# Side-chain replacements in a minibinder against toxin Res

The target was the toxin Res from *Pseudomonas putida*.

Target sequence: MILWRISAYADLSGTGGLRVSGRWHQAGRPVVYAATSPPGAMLEVLVHLEIDPEDFPTTMRLLRIELPDTVSQAQLPALQPGWSAQPELTRTLGNRFLDDCSALLLPVPSAIMPSTTNYLFNPRHPQAQSAKIQVEDFTPDSRLF

Starting binder sequence: SARERRRRFITWIGWMFALLILMGVGEFNEEGARRILRDNKLSPELIEEIIERAREFEARLRAEAASQ

In silico complex, binder last:
Amino acid sequence: MILWRISAYADLSGTGGLRVSGRWHQAGRPVVYAATSPPGAMLEVLVHLEIDPEDFPTTMRLLRIELPDTVSQAQLPALQPGWSAQPELTRTLGNRFLDDCSALLLPVPSAIMPSTTNYLFNPRHPQAQSAKIQVEDFTPDSRLF
Amino acid sequence: SARERRRRFITWIGWMFALLILMGVGEFNEEGARRILRDNKLSPELIEEIIERAREFEARLRAEAASQ
Repeated sequence: MILWRISAYADLSGTGGLRVSGRWHQAGRPVVYAATSPPGAMLEVLVHLEIDPEDFPTTMRLLRIELPDTVSQAQLPALQPGWSAQPELTRTLGNRFLDDCSALLLPVPSAIMPSTTNYLFNPRHPQAQSAKIQVEDFTPDSRLF
Repeated sequence: SARERRRRFITWIGWMFALLILMGVGEFNEEGARRILRDNKLSPELIEEIIERAREFEARLRAEAASQ
């Protein structure tokens, strides 16, 4: 299976999750958020721009993440309508997935397009070693920077 | 420098918006881009700089596609 992420770094360590909370985790946990397409990865970056421009990475890379189809996946319980406005709920569920470490992936609905699936990737899970990363170029010509 | 970082920020965000607009993802257009930026609480000045940069990239990408 193929997942996609836009990041300054070509790795899946998820160490940003140690310092910054996301929708599905409280700070203190390594985690990687991934989309199922390059446009999905771009949308995820664009909806999380509540940071100072000085904190924005100076380089961005498009990562193609290849995983065996046999990697373990957890499942969310059924979500009530309005879940996207309840960070305490979504963080509790994601924290449990990360802390239990019983699966590599957690499929989660996209808050932007709820019929679309995103994934939490747990860097601490043993199957994380099976991931292969390929950097793909989507950058504009360097002369435009 | 802060100026250089700000310019890189504007360039990257503008580039991603231009790509999404040209791919026709959902109902993505310039007004949708402004809405996303306002929801992220960016200043009106910064929003307009990003939109201007996105227009430049969109025009460049359309010209390249037409020449191929």

All structures and binding effects described here came from computational prediction, and none was measured.

## 1. F9M/L19V

The F9M/L19V variant ranked worse than the starting design, which remained the template. In binder helix 1, Met9 still met target Pro53 and Phe56, and Val19 still met target Met42, but binder Trp15 lost its hydrogen bond to the backbone of target Phe138. The smaller side chains may have fitted less snugly, although their effects could not be separated.

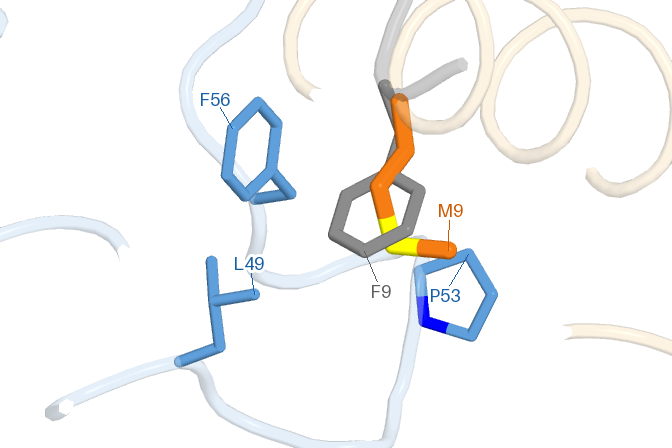
F9M with target Leu49, Pro53 and Phe56, showing the old side chain in gray, the new one in orange and target residues in blue. These views use one predicted model apiece and draw its polar contacts as dashes; the text counts only contacts that most of the models share.

## 2. R5L/L37W/R53I

R5L/L37W/R53I was predicted to weaken binding greatly and was discarded. In the template, binder Arg5 and Leu37 only grazed the target, while Arg53 hydrogen-bonded to the backbone of target Leu144. The variant could not be placed reliably, so the cause remained unclear.

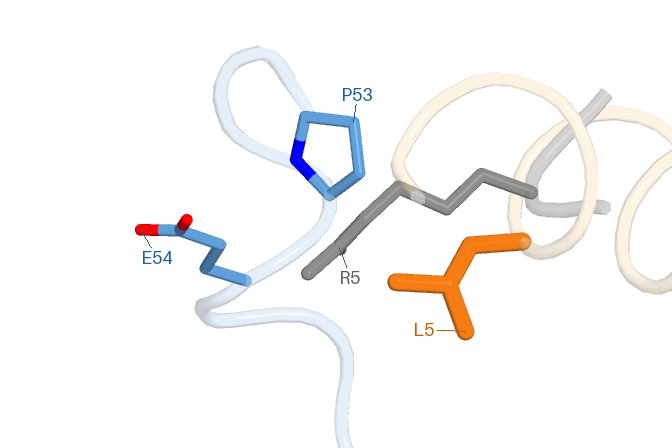
R5L with target Pro53 and Glu54, the old binder overlaid on the new pose.

## 3. W12F/N40R/L42Y

W12F/N40R/L42Y came out ahead in the prediction and became the template. Binder Phe12 covered less surface than tryptophan but retained hydrophobic contact with target Phe56, Met60 and Phe138. In helix 2, Arg40 kept asparagine's hydrogen bond to the backbone of target Leu49, lost the one to Leu46 and added a salt bridge with Glu50.

In the following binder loop, Leu42 had hardly reached the target, whereas Tyr42 lay against target Leu49 and Pro53 and hydrogen-bonded to the Ile51 backbone. A better grip on this target loop plausibly explained the gain, though no single replacement could be credited.

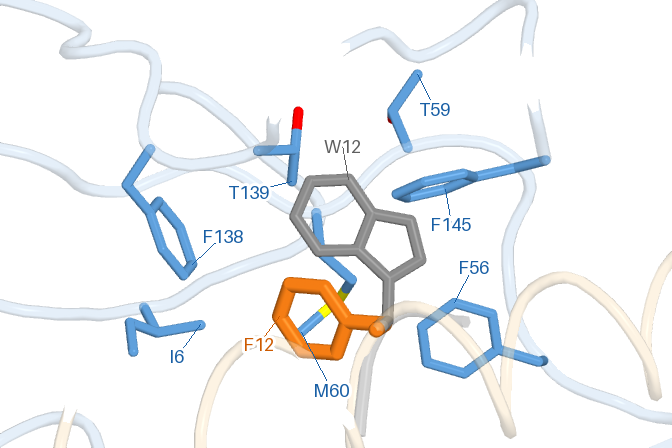
W12F with target Ile6, Phe56, Met60, Phe138 and neighbors.

## 4. F12V/L46W

The F12V/L46W variant was a far poorer predicted binder and was dropped. Binder Phe12 had sat among target Phe56, Met60 and Phe138, and binder Leu46, in helix 3, against target Pro53. Valine may have been too short or tryptophan too bulky, but no dependable complex emerged to show which.

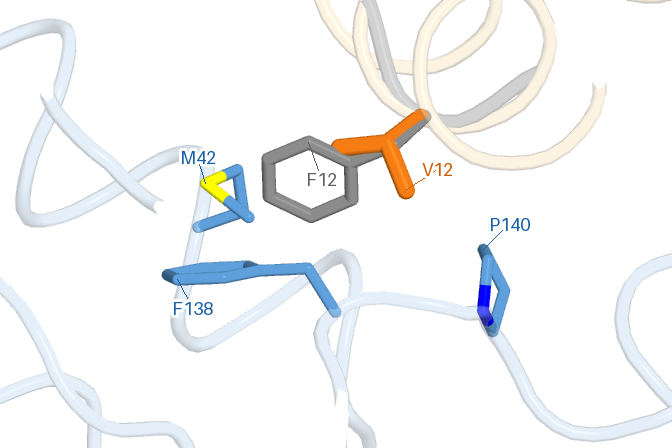
F12V with target Met42, Phe138 and Pro140, the old binder overlaid on the new pose.

## 5. R8A/W15F/Y42I

Predicted affinity was essentially unchanged by R8A/W15F/Y42I, and the template was kept. In binder helix 1, Ala8 only brushed target Phe56, while Phe15 touched target Phe138 and Pro140 but lacked tryptophan's hydrogen-bond donor. Binder Ile42 lost tyrosine's contacts. New packing, including binder Ile13 against target Phe56, may have compensated.

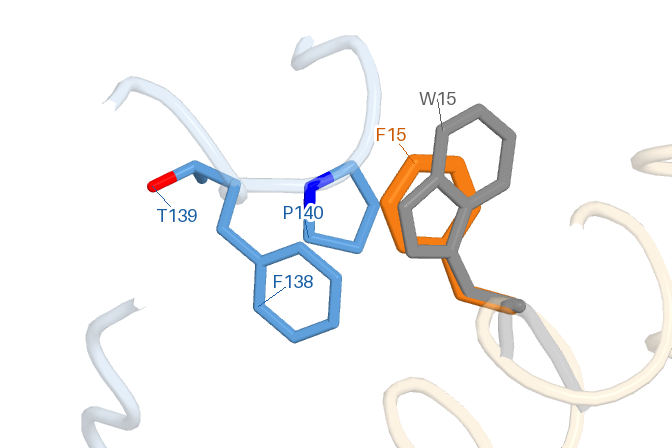
W15F with target Phe138, Thr139 and Pro140.

## 6. W15Y/Y42L

W15Y/Y42L ranked far worse and was rejected. Binder Tyr15 kept contact with target Pro140, but the hydrogen bonds from positions 15 and 42 to the backbones of target Phe138 and Ile51 disappeared. Variant 5 had tolerated both losses, so they alone did not explain the drop. Binder Ala2 and Arg5 also lost contacts with target Glu54, which may have contributed.

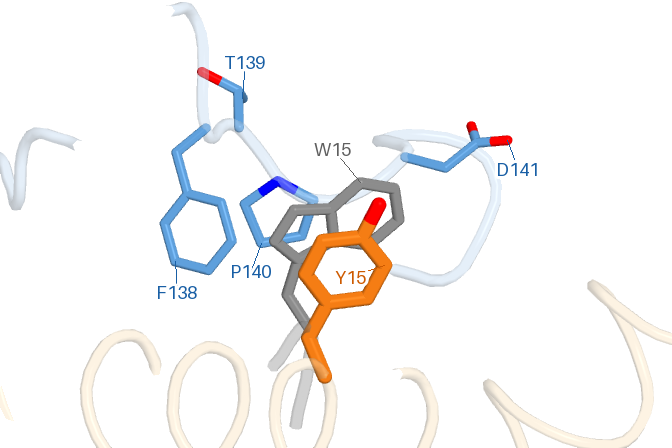
W15Y with target Phe138, Thr139, Pro140 and Asp141.

## 7. R6M

With R6M alone, predicted affinity was much lower, so Arg6 stayed in helix 1. Methionine still rested against target Pro53, but the hydrogen bond between their backbones was lost, as was the contact of binder Ala2 with target Glu54. Because that bond involved only main-chain atoms, arginine probably helped indirectly, by positioning the start of the helix.

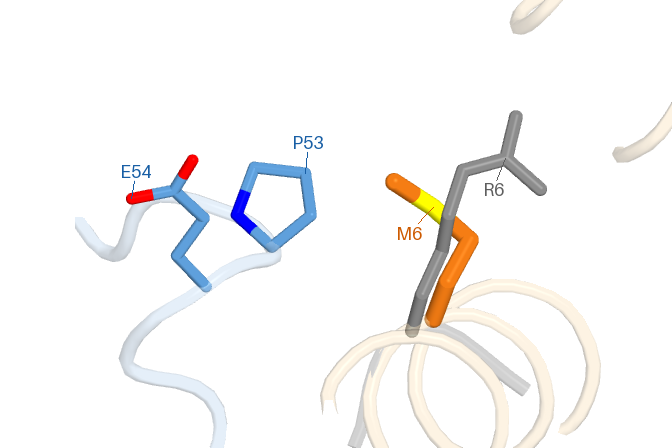
R6M with target Pro53 and Glu54.

## 8. M23L

M23L probably weakened predicted binding and was not adopted. Both side chains reached target Pro39 from the end of binder helix 1, but binder Arg5 and Trp15 lost hydrogen bonds to the target backbone. Branched leucine may have shifted a helix that flexible methionine allowed to settle.

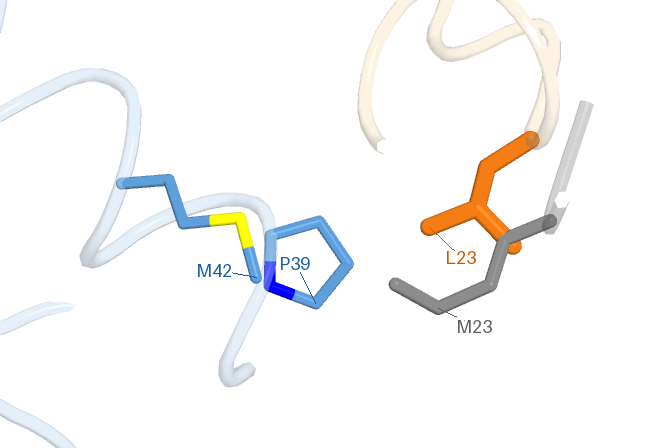
M23L with target Pro39 and Met42.

## 9. R6M/W15V

R6M/W15V came out far behind the template. Binder Met6 again lacked the backbone hydrogen bond to target Pro53, and Val15 exchanged tryptophan's contacts with target Phe138, Thr139 and Pro140 for contact with Phe145. Since R6M was very damaging alone, valine's share was uncertain.

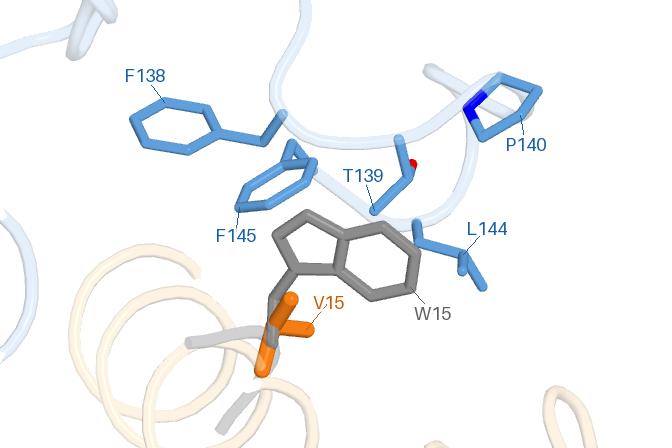
W15V with target Phe138, Thr139, Pro140, Leu144 and Phe145.

## 10. F17Q/L19M

The F17Q/L19M variant ranked about level with the template, which was retained. In binder helix 1, Gln17 and Met19 made only faint contact with target Leu46 and Met42, respectively. New hydrogen bonds from binder Arg7 to the backbones of target Leu144 and Phe145 perhaps offset the looser packing.

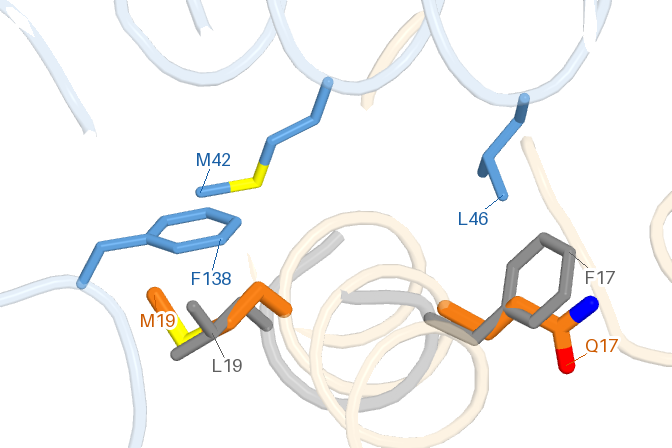
F17Q and L19M with target Met42, Leu46 and Phe138.

## 11. F12I/I36Y/R40Y

F12I/I36Y/R40Y was predicted to weaken binding sharply and was set aside. It removed the binder's ring beside target Phe56, enlarged the helix 2 residue facing target Leu46 and Val47, and eliminated the charge paired with target Glu50. Any of these could have mattered, as the modelled placement was unreliable.

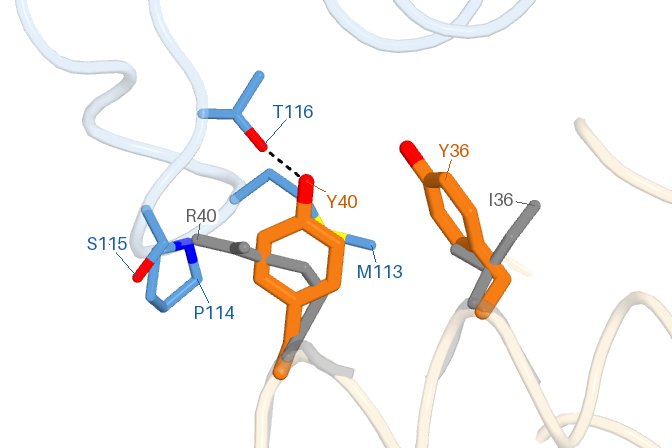
I36Y and R40Y with target Met113, Pro114, Ser115 and Thr116, the old binder overlaid on the new pose.

## 12. R6L/T11N

R6L/T11N gave a much poorer predicted binder, leaving the template unchanged. Binder Asn11 gained a hydrogen bond to the backbone of target Leu144, but Leu6 lost the one to target Pro53. The resemblance to R6M suggested that position 6 was responsible, although this pair did not isolate it.

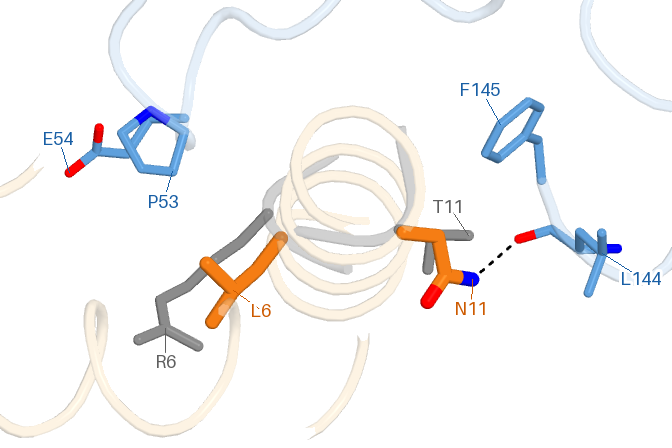
R6L and T11N with target Pro53, Glu54, Leu144 and Phe145.

## 13. R8Q/W15F

Predicted affinity was lower for R8Q/W15F, and neither replacement was kept. Binder Gln8 touched target Phe56 and Thr58, while Phe15 spread across target Phe138, Thr139, Pro140 and Phe145 without tryptophan's hydrogen bond. W15F had been tolerated in variant 5, so the accompanying replacements apparently mattered.

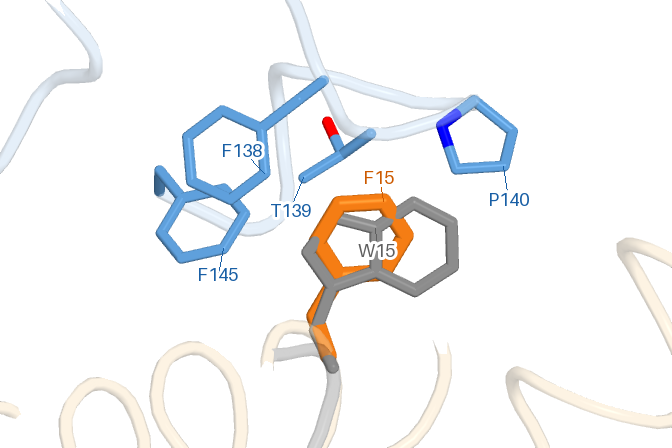
W15F with target Phe138, Thr139, Pro140 and Phe145.

## 14. F28I

The single replacement F28I ranked far worse and was discarded. Phe28, in a binder loop, had leaned on target Leu43, and the variant yielded no trustworthy binding geometry. Isoleucine branches close to the backbone and may have distorted the loop.

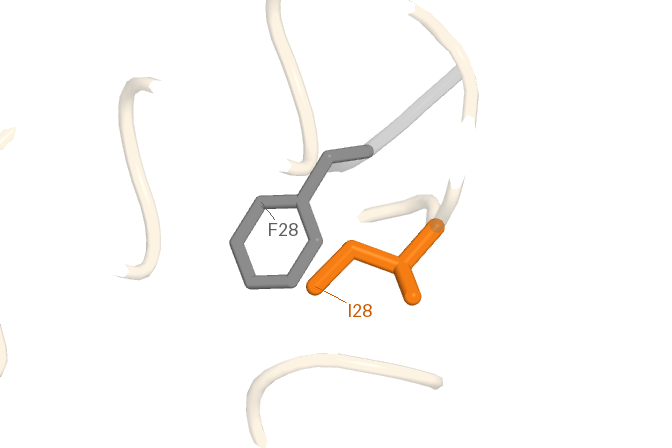
F28I, with the old binder overlaid on the new pose.

## 15. F17D/L20Y/R60F

F17D/L20Y/R60F fell far behind in the prediction and was not carried forward. Binder Phe17 had contacted target Leu46, and binder Leu20 had nestled among target Pro39, Met42 and Leu43, while Arg60 in binder helix 3 skimmed target Leu144. A charge and a larger ring plausibly suited the hydrophobic target helix poorly, but the new pose was too uncertain to confirm this.

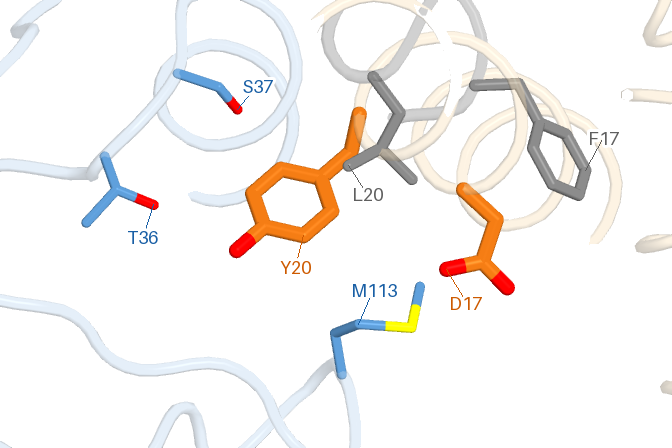
F17D and L20Y with target Thr36, Ser37 and Met113, the old binder overlaid on the new pose.

## 16. F28M

F28M was predicted to strengthen binding and joined the template. Binder Met28 touched target Leu43 more lightly than phenylalanine had, and binder Arg5 lost a hydrogen bond to target Glu54, so the contacts did not explain the gain. Taken with F28I, the result suggested that this loop preferred a flexible side chain without branching near the backbone.

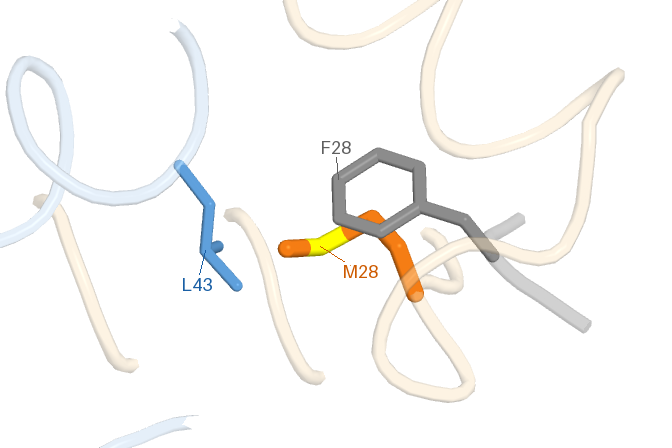
F28M with target Leu43.

## 17. F12W

Restoring tryptophan with F12W made little difference to predicted affinity, and Phe12 remained. Binder Trp12 kept target Phe56, Met60 and Phe138 as partners, trading Ile6 for Thr139 and Pro140. Either aromatic ring appeared adequate, hinting that variant 3 owed more to its other replacements.

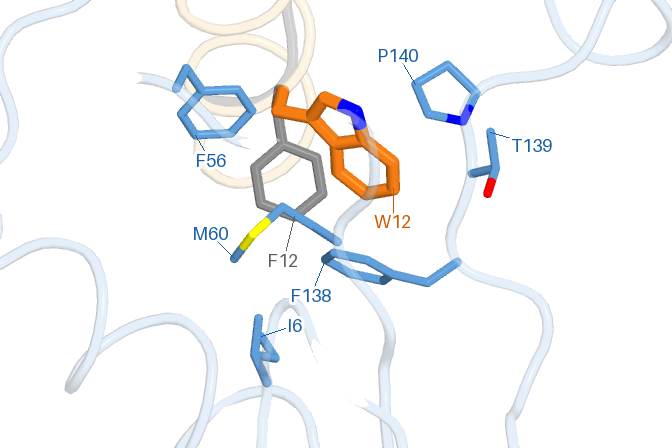
F12W with target Ile6, Phe56, Met60, Phe138, Thr139 and Pro140.

## 18. W15I/R60Y

W15I/R60Y came out about even and did not displace the template. There, binder Trp15 touched target Phe138, Pro140, Leu144 and Phe145, whereas Ile15 reached only target Thr139. Binder Tyr60 now covered target Leu144 and Phe145, possibly supplying from helix 3 the packing lost from helix 1.

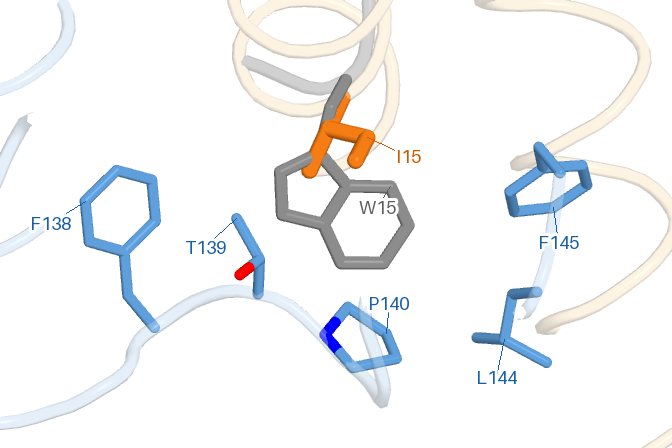
W15I with target Phe138, Thr139, Pro140, Leu144 and Phe145.

## 19. T11D/E58L

T11D/E58L ranked slightly better and was adopted. Binder position 11 exchanged a glancing contact with target Pro140 for one with Phe145, and position 58, in helix 3, had no persistent target contact before or after. The contacts offered no clear reason for the small gain.

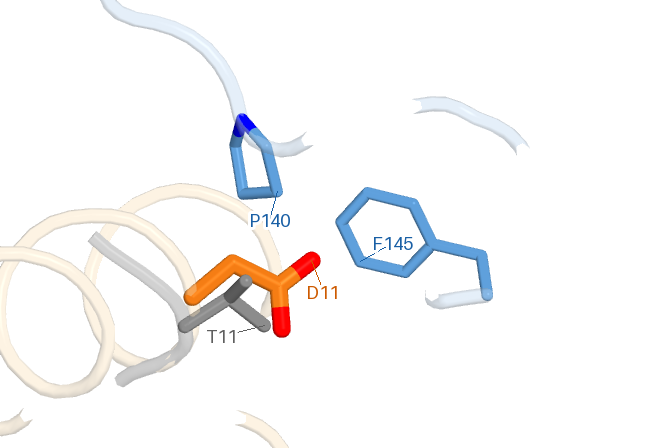
T11D with target Pro140 and Phe145.

## The resulting design

Variant 19 was the best overall. It carried T11D/W12F/F28M/N40R/L42Y/E58L, ranked far better than the start and had a confidently predicted interface.

Final binder sequence: SARERRRRFIDFIGWMFALLILMGVGEMNEEGARRILRDRKYSPELIEEIIERAREFLARLRAEAASQ

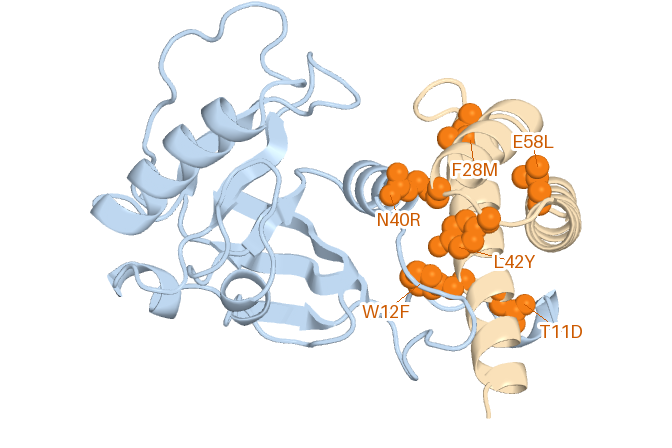
The final complex, with the target pale blue, the binder pale orange and side chains differing from the start as orange spheres.

## What Res wants from a binder

The predictions favored a hydrophobic face on binder helix 1. Phe9 and Ile13 covered the region from target Leu46 to Phe56, and an aromatic residue at binder position 12 met target Phe56, Met60 and Phe138. Binder Met16, Leu20 and Met23 followed the target helix bearing Pro39, Met42 and Leu46, with binder Ile36 alongside. Binder Trp15 combined packing with a hydrogen bond to target Phe138, and its replacements broke even only in certain combinations.

Around this core, the predictions favored binder Arg6 beside target Pro53 and flexible Met28 in the binder loop. They also favored the combination containing Arg40 and Tyr42, which offered a positive charge to target Glu50 and a hydrogen bond to the Ile51 backbone.

The clearest binder replacements to avoid were R6M and F28I, probably joined by R6L and M23L. Aliphatic residues at position 12, aspartate at 17 and larger aromatic residues at 20, 36 or 46 were also suspect, although each appeared only alongside other replacements.